Target, a DUF2188 domain-containing protein (possibly a single domain of it): MTGKNQWVSPHGDQWAVKGAGNGKATKLFDKKSDALDFAKNVAKNQHSELIGQKQNGQINLKNSYGKDPFPPKDKN

Starting binder, a nanobody (VHH) of 116 residues: QVQLQESGGGLVQPGGSLRLSCAASGDIDSNALLGWYRQSPGKQRELVATIDRRGGAFHVYSVKGRFTISRENAKNAWYLQMNSLKPEDTGVYYCHALLRGLRQSWGQGTQVTVSS

This is the structural model for those sequences.
Amino acid sequence: MTGKNQWVSPHGDQWAVKGAGNGKATKLFDKKSDALDFAKNVAKNQHSELIGQKQNGQINLKNSYGKDPFPPKDKN
Amino acid sequence: QVQLQESGGGLVQPGGSLRLSCAASGDIDSNALLGWYRQSPGKQRELVATIDRRGGAFHVYSVKGRFTISRENAKNAWYLQMNSLKPEDTGVYYCHALLRGLRQSWGQGTQVTVSS
């Protein structure tokens, strides 16, 4: 892994995206799905993991994007 | 099977410090997310902090700037340094490992009491 793992966490009525080790959230979103999409793109670009929390703070998602430097080719 | 054992809890005055330790016996997945949770009276167990295999720490907002998680790979151990303690930090603290497939391993818990 070359980049910081990306967290999607509840933040009041919103969802925060924050890199592991950072002091502040990178961005806040109203919808969790938008936060997850943003954090997934960051994790993919940095070859790190996406860690997601539920509203109650429990971790329910841990996906790695650093395992395959040559994903299956797009057929087009 | 992984077994986790906490130590370092106790009674402390507001503004004081404690350091919690977790020792693991058995094999921990190299990708495990290591951490600390706490459970205050009348509340559900909540995440406090995690540390990943590269040392990347995540702290929940309520403890940011006051608590610091760290790990010591050679000893298969991780720690929670708790500074500027407040009465609201009172609770049972559990060390935790999130393993492959979202499997979890928990310690027995250590009491932290911050008396006002």

The site on the target comprised strand residues, including W7, K18, I51, N60, L61 and K62, and loop residues, including T2, G3, N5, A20, G21, G23, I59 and D74. Positions are numbered sequentially along each chain, not by an antibody scheme. All structures and binding outcomes described here were computed, and none was measured.

In the starting model, the target's W7 was surrounded by the binder's L33 (CDR1), T50 and F58 (CDR2). L33 also touched target I51 and K62, and F58 touched target K18. CDR2 formed hydrogen bonds from D52 to target N5, from R54 to the backbone of target G3, and between the backbones of A57 and target G21. Further hydrogen bonds joined the binder's N31 backbone to target K62 and its framework residue K64 to the backbone of target G23. In CDR3, L98 lay against target I59 and K62, and L102 against target N60. Each trial mutated the binder and was compared with the incumbent, the best design up to that point.

Trial 1 changed D to S at position 52, in CDR2, and predicted affinity decreased sharply. The aspartate had hydrogen-bonded to target N5, whereas the variant could not be placed confidently on the target. Serine can form hydrogen bonds too, but it is shorter and uncharged, and may have been unable to reproduce that geometry. The starting design remained the incumbent.

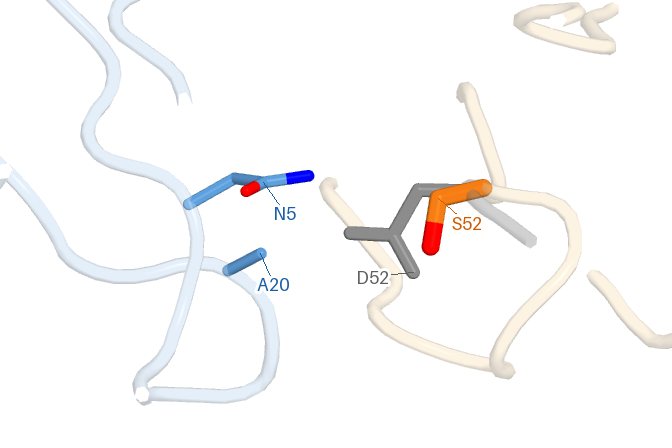
D to S at position 52 near target N5 and A20, with the variant laid onto the earlier pose; in the close-ups the old side chain is gray, the new one orange and target residues blue. Each close-up shows one of several predicted models, with close polar atoms joined by dashes; only those that persist from model to model count as bonds in the text.

Trial 2 combined two CDR2 mutations, R to L at position 54 and F to I at position 58, and predicted affinity increased. L54 gave up the arginine's hydrogen bond to target G3 but still rested on T2. I58 kept the contacts with target W7 and K18 and added A20, while the binder's L102 gained a contact with target L61. Compact aliphatic side chains may have fitted these surfaces better, although this trial could not apportion the gain. The double mutant became the incumbent.

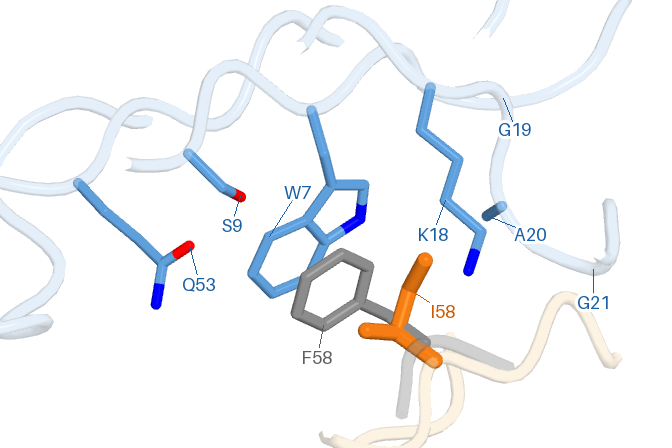
F to I at position 58, with target W7, K18, A20 and G21 among the residues drawn.

In trial 3, L to H at position 98 in CDR3 brought a large decrease in predicted affinity. The leucine had lain against target I59 and K62, and with histidine no reliable pose was obtained. An isoleucine and the hydrocarbon stem of a lysine offer a largely nonpolar surface, which probably suited a rigid, polar ring poorly. L98 was retained.

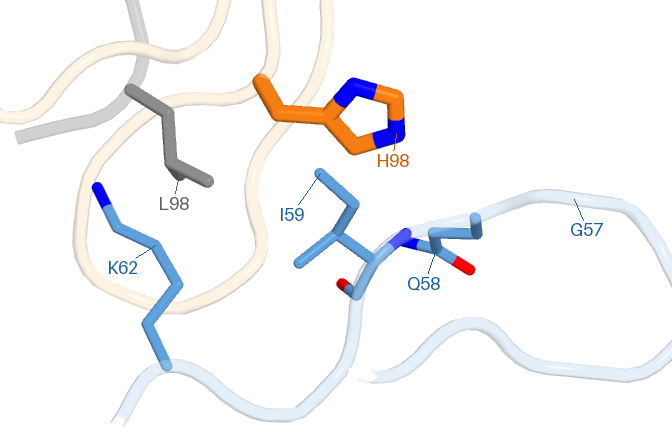
L to H at position 98, beside target G57, Q58, I59 and K62.

Trial 4 introduced T to F at position 50 in CDR2. Predicted affinity decreased steeply, and the mutation was discarded. The small threonine had sat against target W7, but the phenylalanine variant had no convincing docked arrangement. With binder residues 33 and 58 also touching that tryptophan, there was plausibly too little room for another ring.

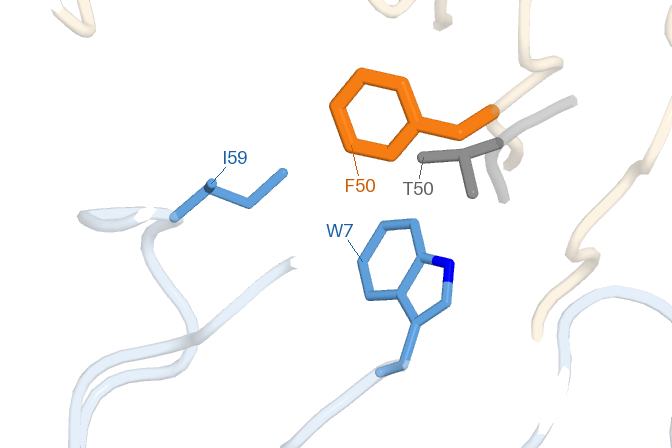
T to F at position 50, with target W7 and I59.

Trial 5 reverted L to R at position 54, which decreased predicted affinity. Like the leucine, the arginine touched target T2, and it added a hydrogen bond to that residue's backbone, so the contacts alone did not explain the decline. The cost of ordering and partly desolvating a long, charged side chain may have outweighed the bond. L54 was kept, and the comparison suggested that it had contributed to the gain in trial 2.

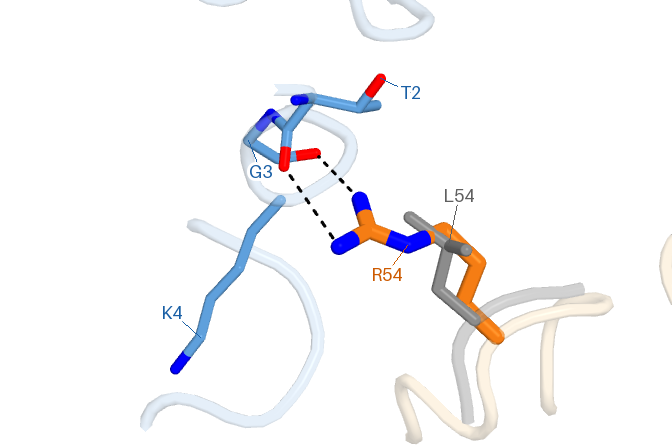
L to R at position 54, next to target T2, G3 and K4.

Trial 6 paired I to F at position 58 with L to I at position 102, and the result was a large decrease in predicted affinity. In the incumbent, I58 touched target W7, K18 and A20, and L102 touched target N60 and L61; the variant's placement was uncertain. Phenylalanine had been accommodated in the starting design, which cast some suspicion on the branching close to the backbone at position 102, but neither mutation was isolated. Both were dropped.

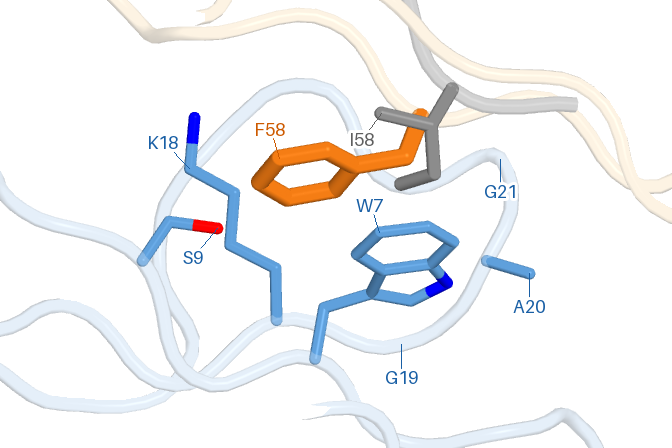
I to F at position 58, with target W7, S9, K18 and G19 to G21.

With D to P at position 52 in trial 7, predicted affinity decreased markedly. No dependable pose replaced the one in which the aspartate bonded to target N5. Proline has no polar side-chain group and restricts the backbone, and either property could have disturbed CDR2. The incumbent was unchanged.

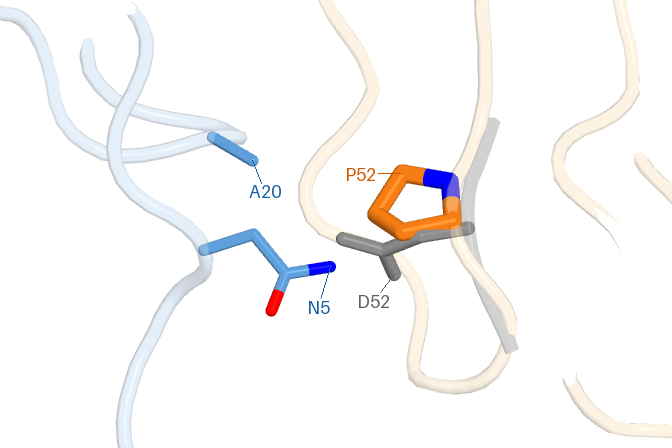
D to P at position 52 near target N5 and A20, with the variant laid onto the earlier pose.

Trial 8 made two changes, L to R at position 54 and A to P at position 57. The decrease in predicted affinity was large, and neither was kept. L54 had rested on target T2 and A57 had shared a backbone hydrogen bond with target G21, but the variant did not dock with confidence. Since the arginine alone had cost less in trial 5, the proline probably added to the damage, perhaps by removing a backbone NH or bending the loop away from the target.

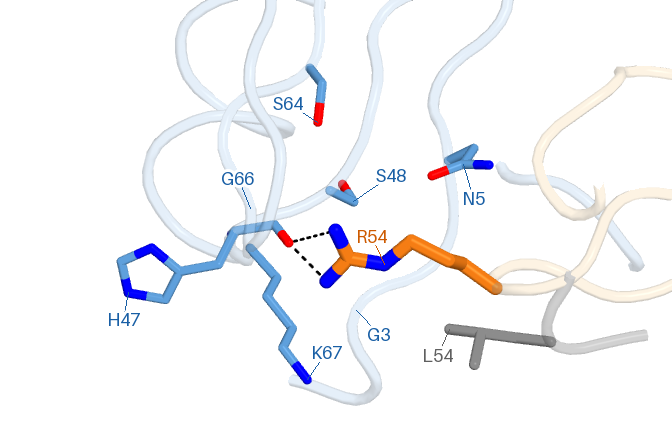
L to R at position 54, with target G3, N5, H47 and S48 among the residues drawn.

Trial 9 changed G to I at position 101 in CDR3, and predicted affinity increased greatly. The glycine had made no consistent contact, whereas the isoleucine lay against target I59, N60, L61 and D74 and hydrogen-bonded to D74 through its backbone. The binder's L99 also gained a backbone hydrogen bond to target K62, while L102 lost its contacts with target N60 and L61. The new side chain thus appeared to take over and extend the patch that L102 had covered, and replacing glycine may also have stiffened the loop. This variant became the incumbent.

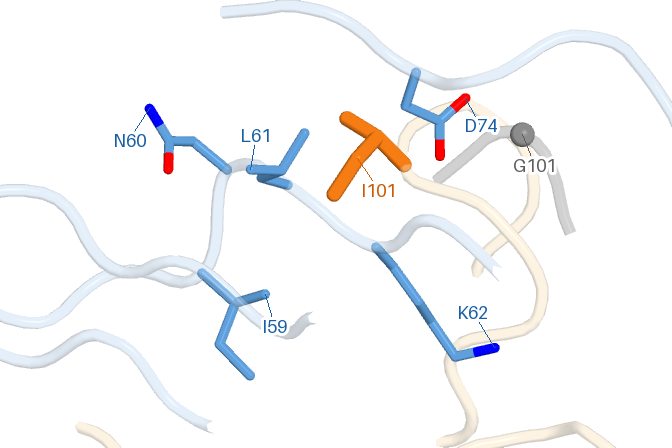
G to I at position 101 beside target I59 to K62 and D74, with the old binder laid onto the new pose.

In trial 10, L to I at position 33 in CDR1 accompanied D to Q at position 52, and predicted affinity decreased severely. The incumbent's L33 touched target W7 and its D52 bonded to target N5, but no trustworthy complex emerged for the variant. The longer, neutral glutamine was a plausible cause, given the earlier results at position 52, though altered packing against W7 could not be excluded. Neither mutation was carried forward.

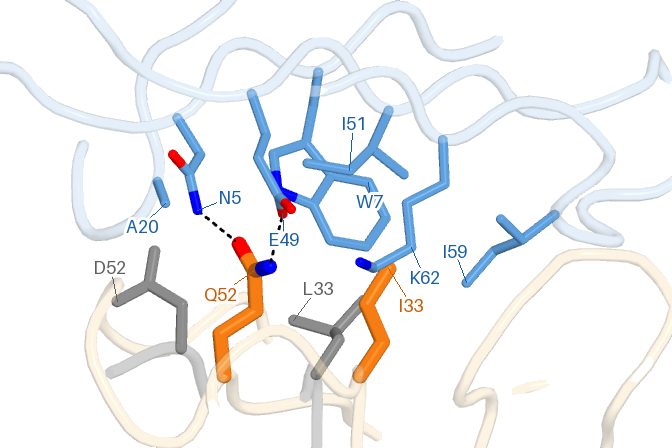
L to I at position 33 and D to Q at position 52, with target N5, W7 and I51 among the residues drawn.

Trial 11, L to M at position 98, increased predicted affinity and supplied a new incumbent. Methionine touched the same target residues as leucine, I59 and K62, so no new partner accounted for the gain. Its unbranched, flexible, nonpolar chain may have followed that surface more closely, a reading consistent with the poor result for histidine.

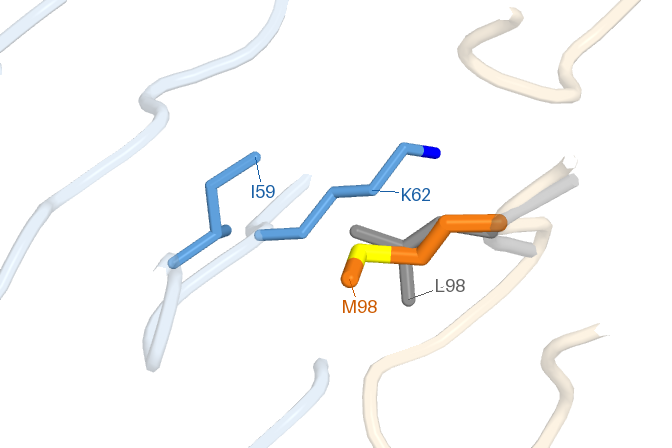
L to M at position 98, against target I59 and K62.

Trial 12 changed R to M at position 100 in CDR3 and left predicted affinity essentially unchanged. The arginine had touched target D74, whereas methionine found no steady partner. Despite the opposite charges of arginine and aspartate, their contact seemed to contribute little. R100 stayed in place.

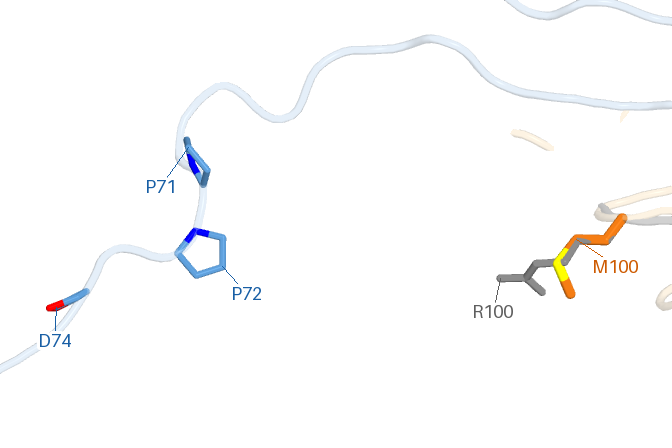
R to M at position 100, near target P71, P72 and D74.

Predicted affinity also held about level in trial 13, with R to K at position 100. Lysine preserved the positive charge but not the contact with target D74. Charged and neutral replacements had therefore behaved alike, suggesting a peripheral position, and the incumbent stood.

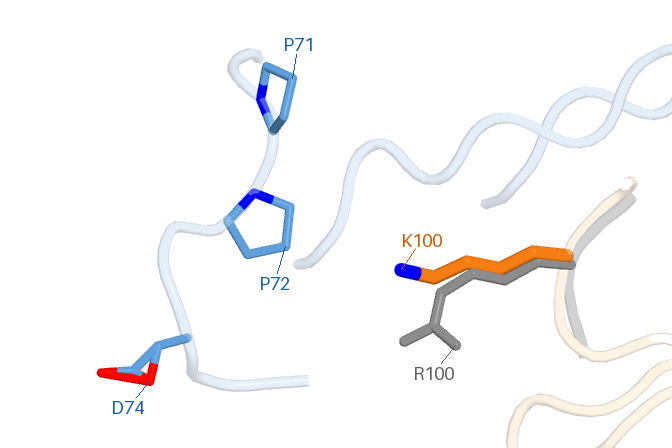
R to K at position 100, near target P71, P72 and D74.

Trial 14 combined G to E at position 56 in CDR2 with I to L at position 101, and a large decrease in predicted affinity followed. G56 had only grazed target A20 and G21, while I101 covered target I59, N60 and L61; the variant's pose was unreliable. Glutamate may have crowded the target loop or disfavored a turn that glycine allowed, or leucine may have fitted the CDR3 patch less well. The effects were not separable, and both mutations were set aside.

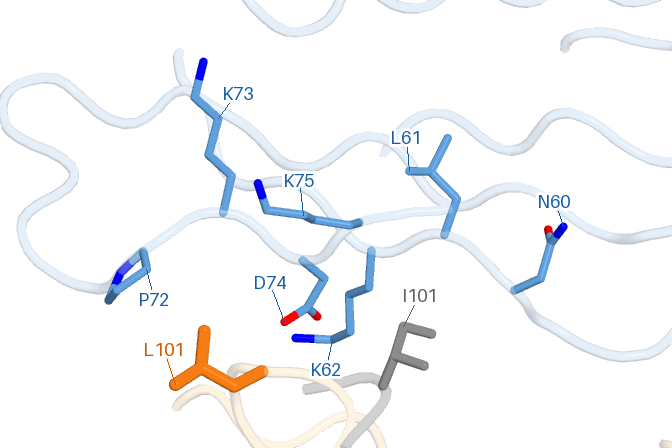
I to L at position 101 near target N60 to K62 and P72 to K75, with the variant laid onto the earlier pose.

In trial 15, D to A at position 52 strongly decreased predicted affinity. Alanine could not supply the side-chain hydrogen bond to target N5, and no confident binding arrangement was found. Because alanine adds no bulk, the loss of the carboxylate was a likelier cause than crowding. D52 was retained.

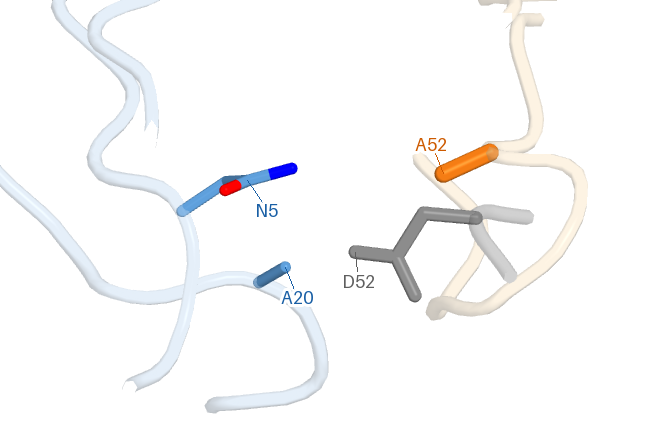
D to A at position 52, with target N5 and A20.

Trial 16 placed another residue there, D to Y at position 52, and predicted affinity decreased by a wide margin. Where aspartate had bonded to target N5, tyrosine bonded to and lay against both N5 and W7, but the binder shifted. Its L33 gained a contact with target K62, its Q44 bonded to target N56, and its K64 moved away from the like-charged target K18. However, the backbone bond between binder A57 and target G21 was lost, as was the contact of binder R100 with target D74. A bond to N5 was apparently not sufficient when a bulky ring displaced CDR2, and the incumbent was kept.

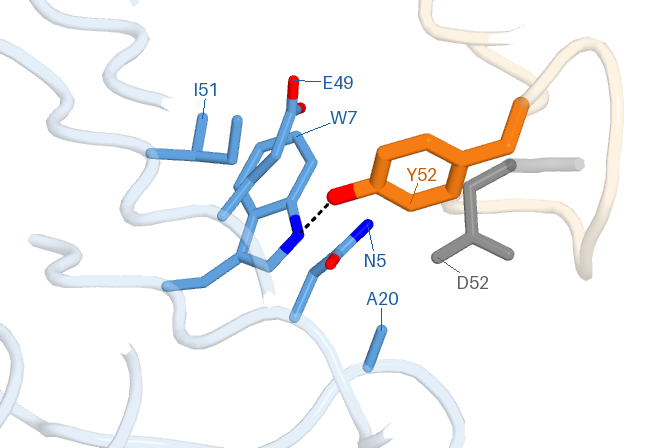
D to Y at position 52, with target N5, W7, A20, E49 and I51.

The best design overall was that of trial 11, carrying R to L at position 54, F to I at position 58, L to M at position 98 and G to I at position 101. Its modelled interface was confident, and its predicted affinity was much higher than that of the starting design.

Final binder: QVQLQESGGGLVQPGGSLRLSCAASGDIDSNALLGWYRQSPGKQRELVATIDRLGGAIHVYSVKGRFTISRENAKNAWYLQMNSLKPEDTGVYYCHAMLRILRQSWGQGTQVTVSS

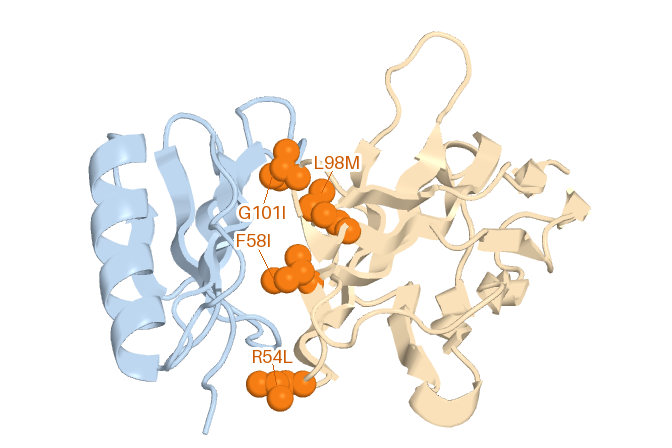
The final complex, with the target pale blue, the binder pale orange and side chains that differ from the start shown as orange spheres.

Taken together, the predictions favored a precise polar contact flanked by aliphatic packing. Binder position 52 called for aspartate facing target N5, as every replacement tried, small or large, fared much worse. Around target W7, the favored design had L33, a small threonine at position 50 and I58, though I58 was never tested alone. Leucine was preferred to arginine at position 54, against target T2. In CDR3, the predictions favored nonpolar cover of target I59 to K62, with methionine at position 98 and isoleucine at position 101, the source of the largest gain, while position 100 tolerated change. They argued against a bulky ring at position 50 or 52, histidine at position 98 and, less directly, proline at position 57, whose backbone paired with target G21. An added hydrogen bond was not in itself a sign of higher predicted affinity.